Scientist: The target is a phosphoglycerate mutase from Chloroflexota. Its site is mostly helical, taking in A31, E32, L34, V35, Q38, R39, K42, K45 and K69, plus P199 in a loop, as numbered along the sequence below.

Target: MRMIKILLIRHGDTDYVNEALAGRIDSPLNAEGLVQSQRVAKALKHLSINAIYASPLKRTQQTAQPLAKFLRLDVKINHELNQVNFGDWQGLSFDELIQDPNWKIFQENPALAKIPGGEDGIMVRERVSTAILKLINQYPRDAVIAIFSHGSIIRHTISHLIGLSLENLNQIRIAPASITTLAISGNKGKLLHLNQELPVNWL

Starting nanobody: QVQLQESGGGLVQPGGSLRLSCAASGTGSNLDFMGWYRQAPGKERELVASIDSDDDTIYAESVEGRFTISRDNVKNTLYLQMNSLKPEDTAMYYCRDLDTLSWGQGTQVTVSS

Modelled complex:
Amino acid sequence: MRMIKILLIRHGDTDYVNEALAGRIDSPLNAEGLVQSQRVAKALKHLSINAIYASPLKRTQQTAQPLAKFLRLDVKINHELNQVNFGDWQGLSFDELIQDPNWKIFQENPALAKIPGGEDGIMVRERVSTAILKLINQYPRDAVIAIFSHGSIIRHTISHLIGLSLENLNQIRIAPASITTLAISGNKGKLLHLNQELPVNWL
Amino acid sequence: QVQLQESGGGLVQPGGSLRLSCAASGTGSNLDFMGWYRQAPGKERELVASIDSDDDTIYAESVEGRFTISRDNVKNTLYLQMNSLKPEDTAMYYCRDLDTLSWGQGTQVTVSS
Repeated sequence: MRMIKILLIRHGDTDYVNEALAGRIDSPLNAEGLVQSQRVAKALKHLSINAIYASPLKRTQQTAQPLAKFLRLDVKINHELNQVNFGDWQGLSFDELIQDPNWKIFQENPALAKIPGGEDGIMVRERVSTAILKLINQYPRDAVIAIFSHGSIIRHTISHLIGLSLENLNQIRIAPASITTLAISGNKGKLLHLNQELPVNWL
Repeated sequence: QVQLQESGGGLVQPGGSLRLSCAASGTGSNLDFMGWYRQAPGKERELVASIDSDDDTIYAESVEGRFTISRDNVKNTLYLQMNSLKPEDTAMYYCRDLDTLSWGQGTQVTVSS
């Protein structure tokens, strides 16, 4: 059975990573994030990639740009690949968030958390899964598509395609600039590589 | 195994210049993807500049326009030209191979009146 392959790339480092919840705050890559974007391009530039997609945020587009330049492909913006709308949590430090009991609920089961002004986990799962399926249906079998997005969006994509519940979503680590590869046929996927860091990080 | 040795650090007055060198040696050494990092007292190590195999460069915002990264593939040596130095540039400077993530030993730069 021939399957479309997607490469899910999380944006590179920003000043929010490990410090605060950016959500849809349009933070750019920091200098290390820009180096990471060059490393992603070096790793992927010899693949026969058919298309490159990014979320509408600056950090994902910046992460995609070195690969897009090398391959002479446009970076196509897909708004349904945008980060979770974290509403009133956006901009809060993780030290502030751990004091909110709803943050703990979100970490355990995003479907049960109420994020003031934000999206629930079911809404995110539905828009992401629909967007991925619509996107891949535009390409022939054996196509390879690179998708630059966010940790939560990558987790939702993985979990939907391999059948994990929302209770398991936050058990998956997706590092900045990591690469996750799935092969997809219909509405089912096979996880080929998860959270591939460059160089390899075994722990 | 790649070995990186920095040199050229020292004491300089504000407004002065220094040129750092990083000699790369050992099995598999090359300068295809290299960076300079620095660490000020009490702070985390930060990227100063990088250069890839296509000579595309990245600079930290704090040094852009003042510092220039370059390399000499014949001498297998990476350089950092630092002009218009400020007290804030005081740090231990490290060369790094960005493919293997290997570090050099570091060279101290102190900018003081």

Colleague: Every structure and binding outcome here is computed, not measured. Nanobody numbering is sequential too. Each step edits the template, meaning the best design so far, and the starting one has no reliable modelled pose.

Scientist: Does I58A+D99E strengthen, weaken or preserve binding?

Colleague: Weakens it, by this estimate. It trims a hydrophobic side chain in CDR2 and lengthens an acid in CDR3. Neither design docks convincingly, so contacts can't explain the drop. We keep the start.

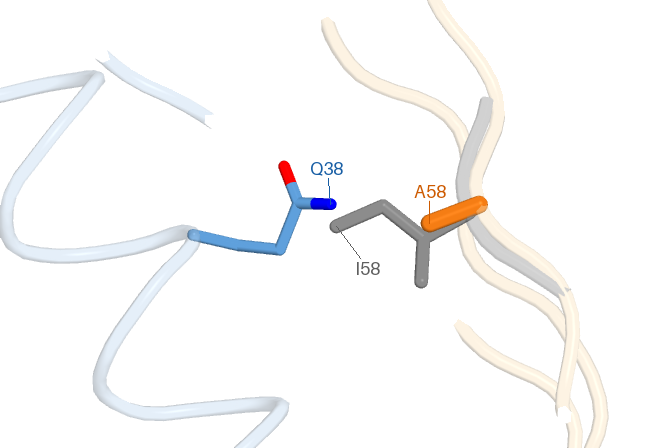
I58A near target Q38, with the old binder laid onto the new pose; the old side chain is gray, the new one orange and target residues blue. These views use one predicted model apiece and draw its polar contacts as dashes; the discussion ignores those that don't recur across predictions.

Scientist: How does D56N compare with the template?

Colleague: It is predicted to bind more weakly. This removes a CDR2 charge while keeping the shape, but there is still no dependable pose to interpret.

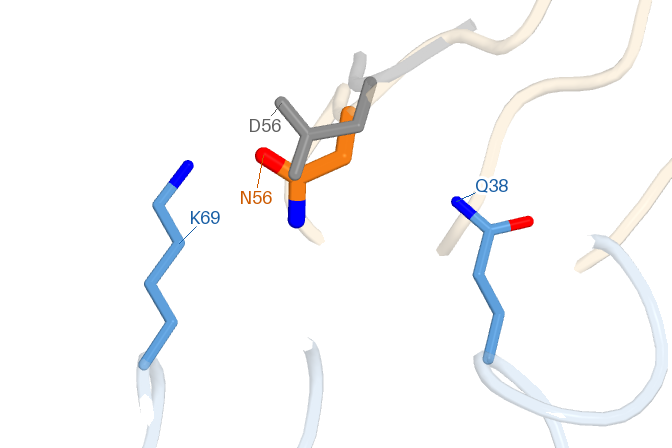
D56N with target Q38 and K69.

Scientist: Is L98W a stronger binder or a weaker one?

Colleague: A weaker one, as modelled. Tryptophan adds a bulky ring to CDR3, and the nanobody's placement stays uncertain.

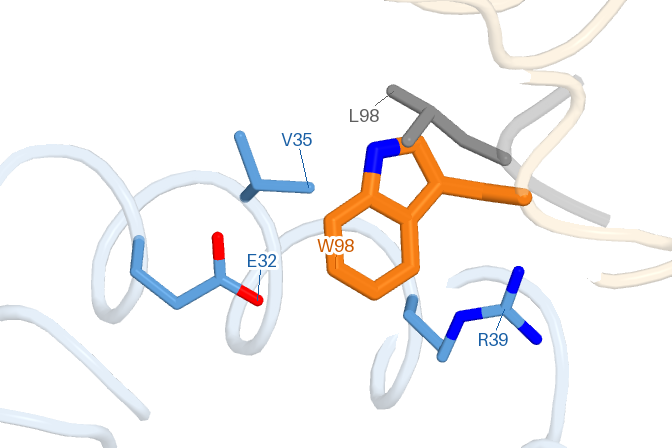
L98W with target E32, V35 and R39.

Scientist: Where does L98A fall: stronger, weaker or no change?

Colleague: Weaker, in the prediction, again without a trustworthy pose. Neither enlarging nor shrinking this leucine helps the starting design.

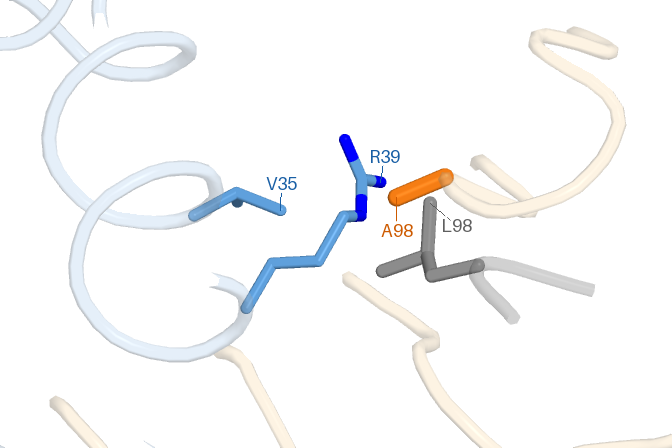
L98A with target V35 and R39.

Scientist: Is F33L+L101A favourable for binding?

Colleague: No, it is computed to be unfavourable. Both edits remove hydrophobic surface, in CDR1 and CDR3 respectively, though no clear interface shows whether that is why. The start remains the template.

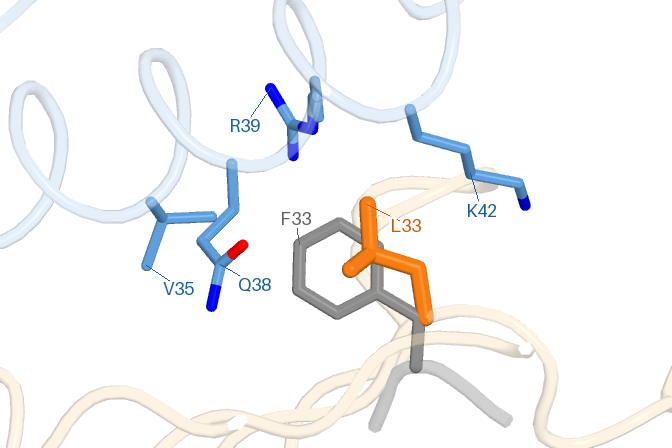
F33L with target V35, Q38, R39 and K42.

Scientist: What is your best estimate for S53D?

Colleague: It strengthens predicted binding, and a well-defined pose appears. The new CDR2 aspartate rests against target K42 and forms a salt bridge with target K45. Serine has no charge to offer these lysines, so the acid plausibly anchors the loop. S53D enters the template.

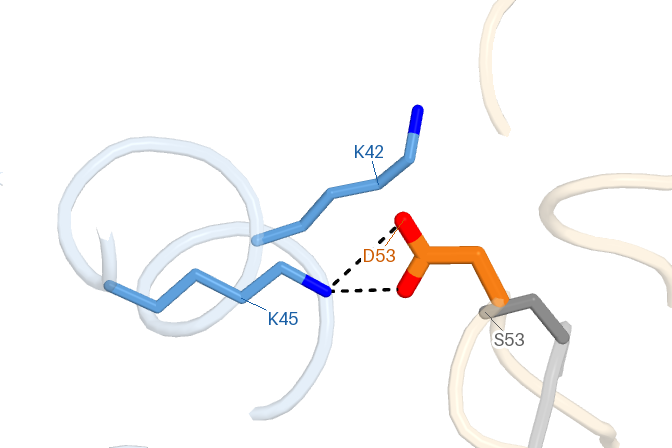
S53D with target K42 and K45.

Scientist: How does F33Y+D54P bind by comparison?

Colleague: Far more weakly, according to the model, and the pose is lost. The template's F33 lies against target V35, Q38, R39 and K42, while its D54 pairs with target K45 and touches target F70. A hydroxyl might crowd the ring's seat, or proline might distort CDR2. Neither edit is kept.

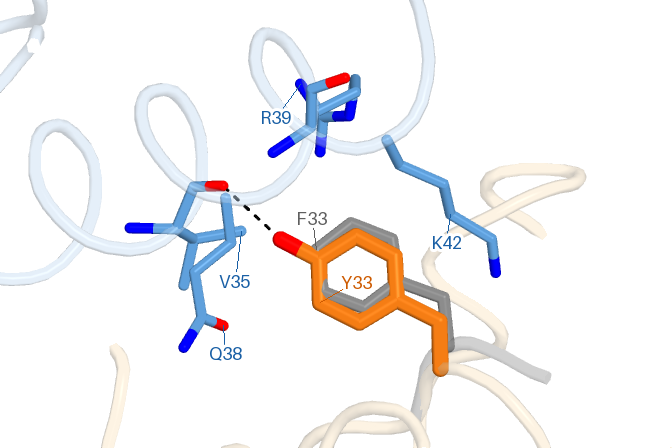
F33Y with target V35, Q38, R39 and K42.

Scientist: Is D56N+I58V stronger or weaker?

Colleague: Neither; predicted binding is about equal. Nanobody N56 keeps the backbone hydrogen bond to target Q38 and turns the salt bridge with target K69 into a hydrogen bond. Valine, like isoleucine, meets target L34 and Q38. Elsewhere, nanobody Y37 loses its hydrogen bond to target E32, and nanobody D53 and L98 slip off target K42 and V35 respectively. The template stands.

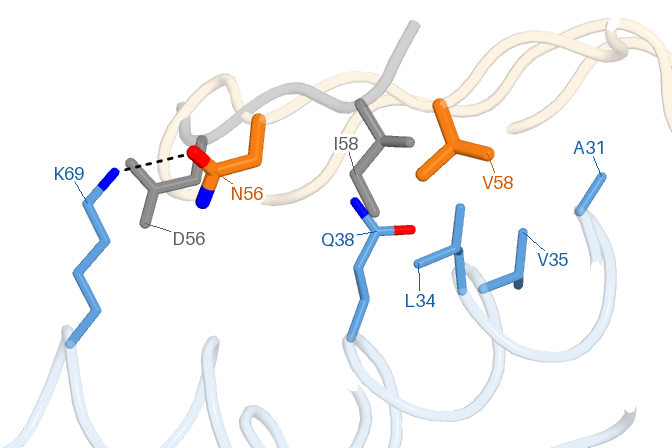
I58V and D56N with target A31, L34, V35, Q38 and K69.

Scientist: How would you class F33Y+D54E?

Colleague: As a much weaker predicted binder, with no settled pose. Glutamate keeps the charge that paired with target K45, yet the design fails as it did with proline. That casts suspicion on the shared tyrosine, although neither step isolates it.

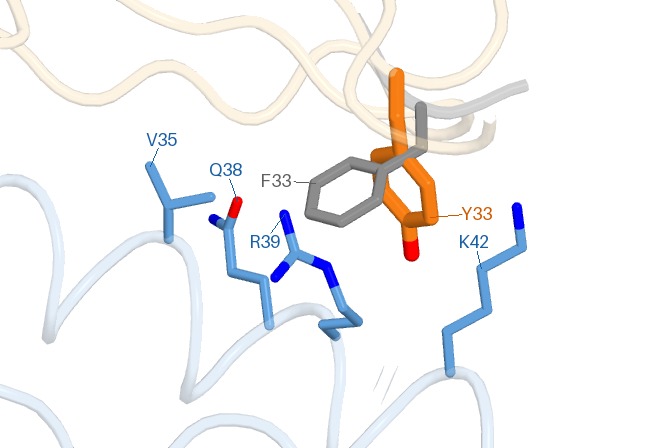
F33Y with target V35, Q38, R39 and K42.

Scientist: Does D56N+L101Y help?

Colleague: No, the prediction is unfavourable, and the docking becomes uncertain. The template's L101 sits against target P199. Since N56 is compatible with a good pose when paired with V58, the larger tyrosine is the likelier culprit, though that is an inference.

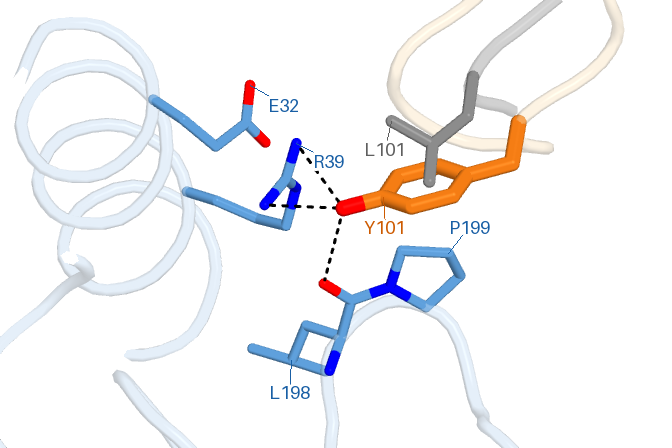
L101Y with target E32, R39, L198 and P199.

Scientist: Does D53N+L101F strengthen, weaken or preserve binding?

Colleague: Weakens it greatly, by this estimate, leaving no reliable pose. Asparagine cannot make the salt bridge to target K45, and phenylalanine replaces the leucine that meets target P199 with a rigid ring. Either could be responsible. The template still carries only S53D.

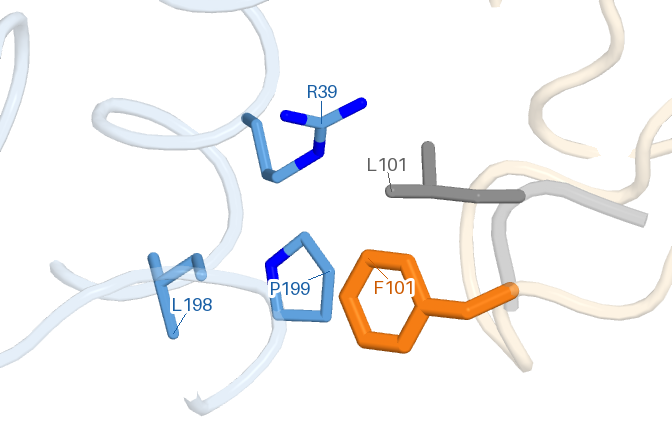
L101F with target R39, L198 and P199.

Scientist: Describe how D56N+L98Q binds relative to it.

Colleague: Much more tightly, the model predicts. Nanobody N56 again hydrogen-bonds to target K69 in place of the salt bridge, and retains its backbone bond to target Q38. Q98 does what leucine did, lying against target V35 with a backbone hydrogen bond to target R39. Meanwhile nanobody F33 leaves target K42, and nanobody R96 comes close to the like-charged target R39. These contacts don't explain such a gain. N56 brings no improvement in its earlier appearances, which points toward glutamine or the combination. Both edits carry forward.

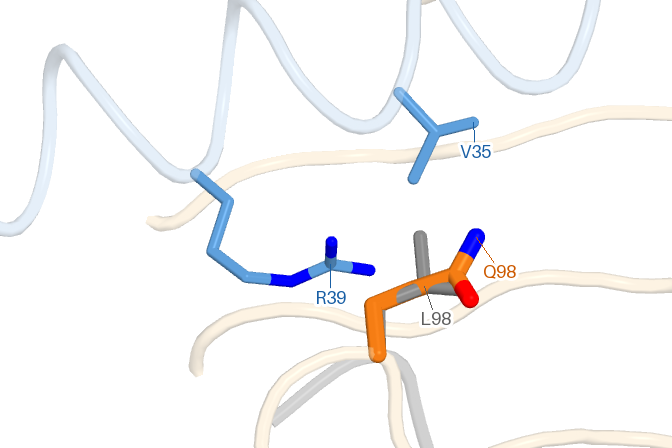
L98Q with target V35 and R39.

Scientist: Does S50R+L101I make a stronger binder or a weaker one?

Colleague: A far weaker one, as computed, and its placement is unresolved. The template's S50, in CDR2, only grazes target V35 and Q38. Arginine may be too long for that gap, and brings positive charge toward an already basic helix. Isoleucine's different branching could also upset the fit at target P199. Both are dropped.

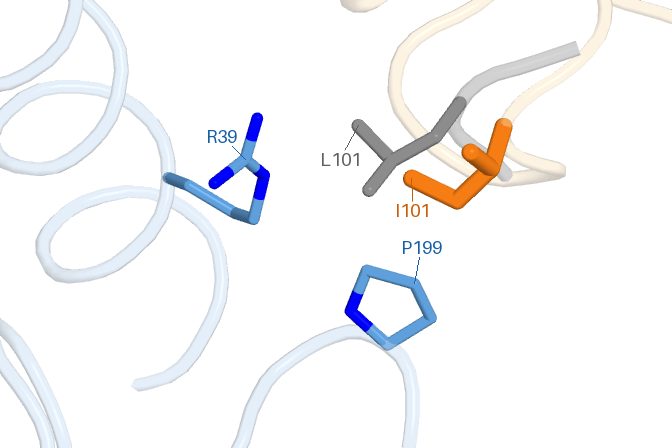
L101I with target R39 and P199, the variant laid onto the earlier design's pose.

Scientist: Which bin for S50N+D54G: stronger, weaker or no change?

Colleague: Stronger, in the prediction. Where serine hardly reached, nanobody N50 now presses on target V35 and hydrogen-bonds to target Q38. G54 gives up the aspartate's salt bridge with target K45 and its contact with target F70, and nanobody D99 no longer packs against target K42. A modest amide filling the gap is an appealing explanation, but glycine may also relax the loop, so the credit stays with the pair. Both join the template.

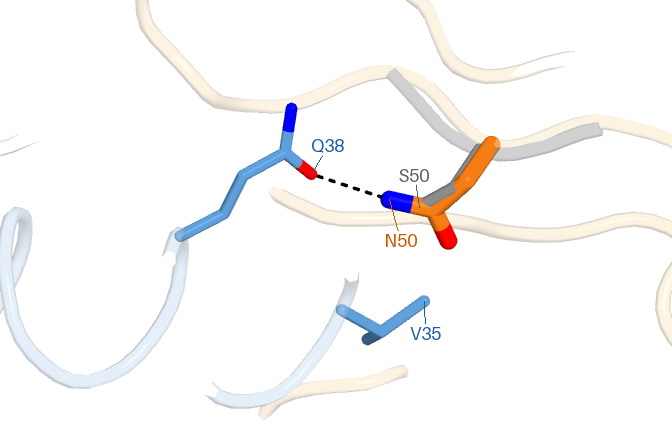
S50N with target V35 and Q38.

Scientist: Is F33L+N56R a favourable change?

Colleague: No, it is predicted to be highly unfavourable. Nanobody L33 still reaches target Q38 and R39 but misses V35. R56 loses the hydrogen bonds to target Q38 and K69, and merely brushes those residues and target P66 and F70, perhaps repelled by the lysine. Nanobody D32 gains packing and a salt bridge with target K42 as nanobody D53 moves off it, which evidently doesn't compensate. We keep F33 and N56.

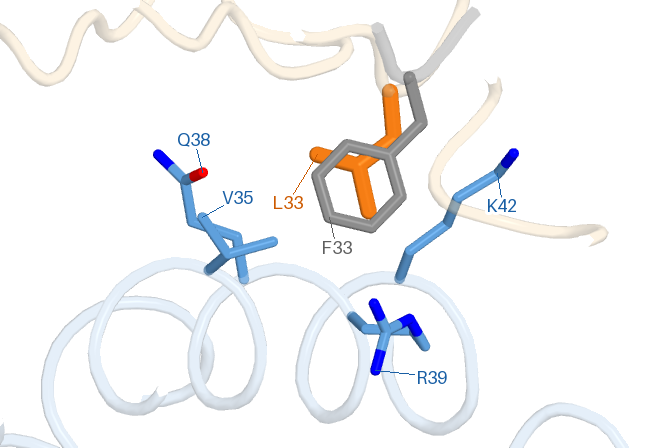
F33L with target V35, Q38, R39 and K42.

Scientist: What do you estimate for D32P+I58F?

Colleague: It sharply weakens predicted binding, and no convincing pose remains. The template's D32 has only a glancing contact with target K42, whereas its I58 nestles against target L34, V35 and Q38. A ring may not fit there, or proline may bend CDR1 beside F33. The template is unchanged.

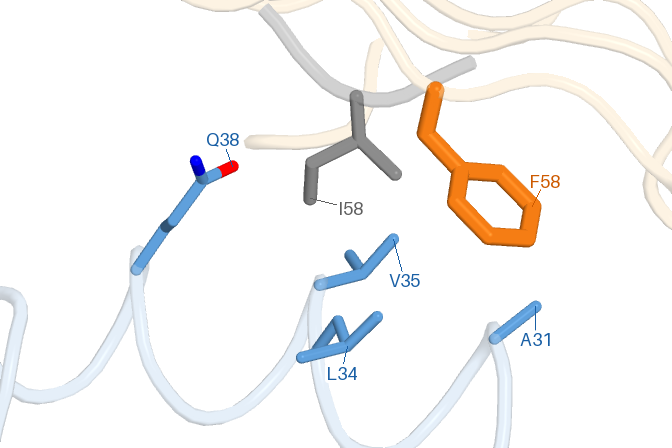
I58F with target A31, L34, V35 and Q38.

Scientist: How does Q98L compare with the template?

Colleague: It is expected to bind far more weakly. Leucine keeps both the contact with target V35 and the backbone hydrogen bond to target R39. The losses lie elsewhere: nanobody L47 and N50 come away from target V35, and nanobody D52 from target Q38. This single edit shows that glutamine matters in this design, possibly by letting the rest of the nanobody seat closely on the helix. Q98 stays.

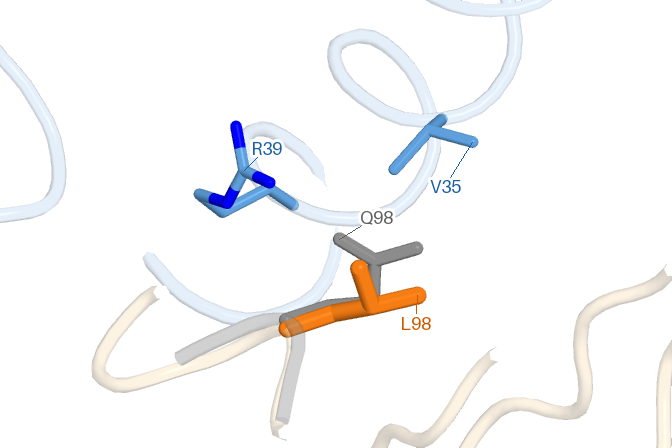
Q98L with target V35 and R39.

Scientist: Which design is best overall?

Colleague: The one carrying S50N+S53D+D54G+D56N+L98Q. Its predicted binding is far better than the start's, and its modelled interface is well defined.

Final nanobody: QVQLQESGGGLVQPGGSLRLSCAASGTGSNLDFMGWYRQAPGKERELVANIDDGDNTIYAESVEGRFTISRDNVKNTLYLQMNSLKPEDTAMYYCRDQDTLSWGQGTQVTVSS

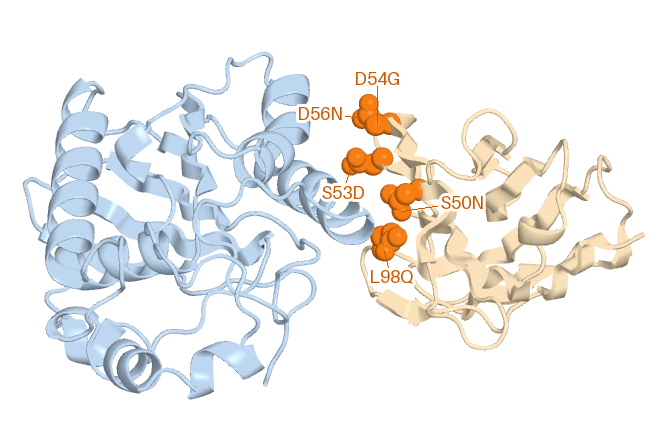
The final complex, with the target pale blue, the binder pale orange and side chains that differ from the start as orange spheres.

Scientist: So what does this target want from a binder?

Colleague: The predictions favor close, largely hydrophobic cover for the helix around target V35. Nanobody F33 spans target V35, Q38 and R39, framework L47 covers target A31 and V35, and I58 meets target L34, V35 and Q38. Further out, nanobody L101 rests on target P199.

Among these they favor neutral amides: nanobody N50 bonding to target Q38, N56 to target K69, and Q98 beside target V35. Complementary charges complete the interface. Nanobody D53 pairs with target K45 and D99 with target K42, while nanobody R96 and framework Y37 engage target E32 through a salt bridge and a hydrogen bond. Nanobody D52 lies against target Q38, and position 54 can do without its acid, at least as glycine alongside N50.

The clearest things to avoid are leucine in place of Q98 and, judging by the gain from S53D, losing the acid at 53. The predictions also disfavor designs that replace nanobody F33 or L101, put arginine at 50 or 56, phenylalanine at 58, or proline at 32 or 54, though those edits all come in pairs and their individual costs are uncertain.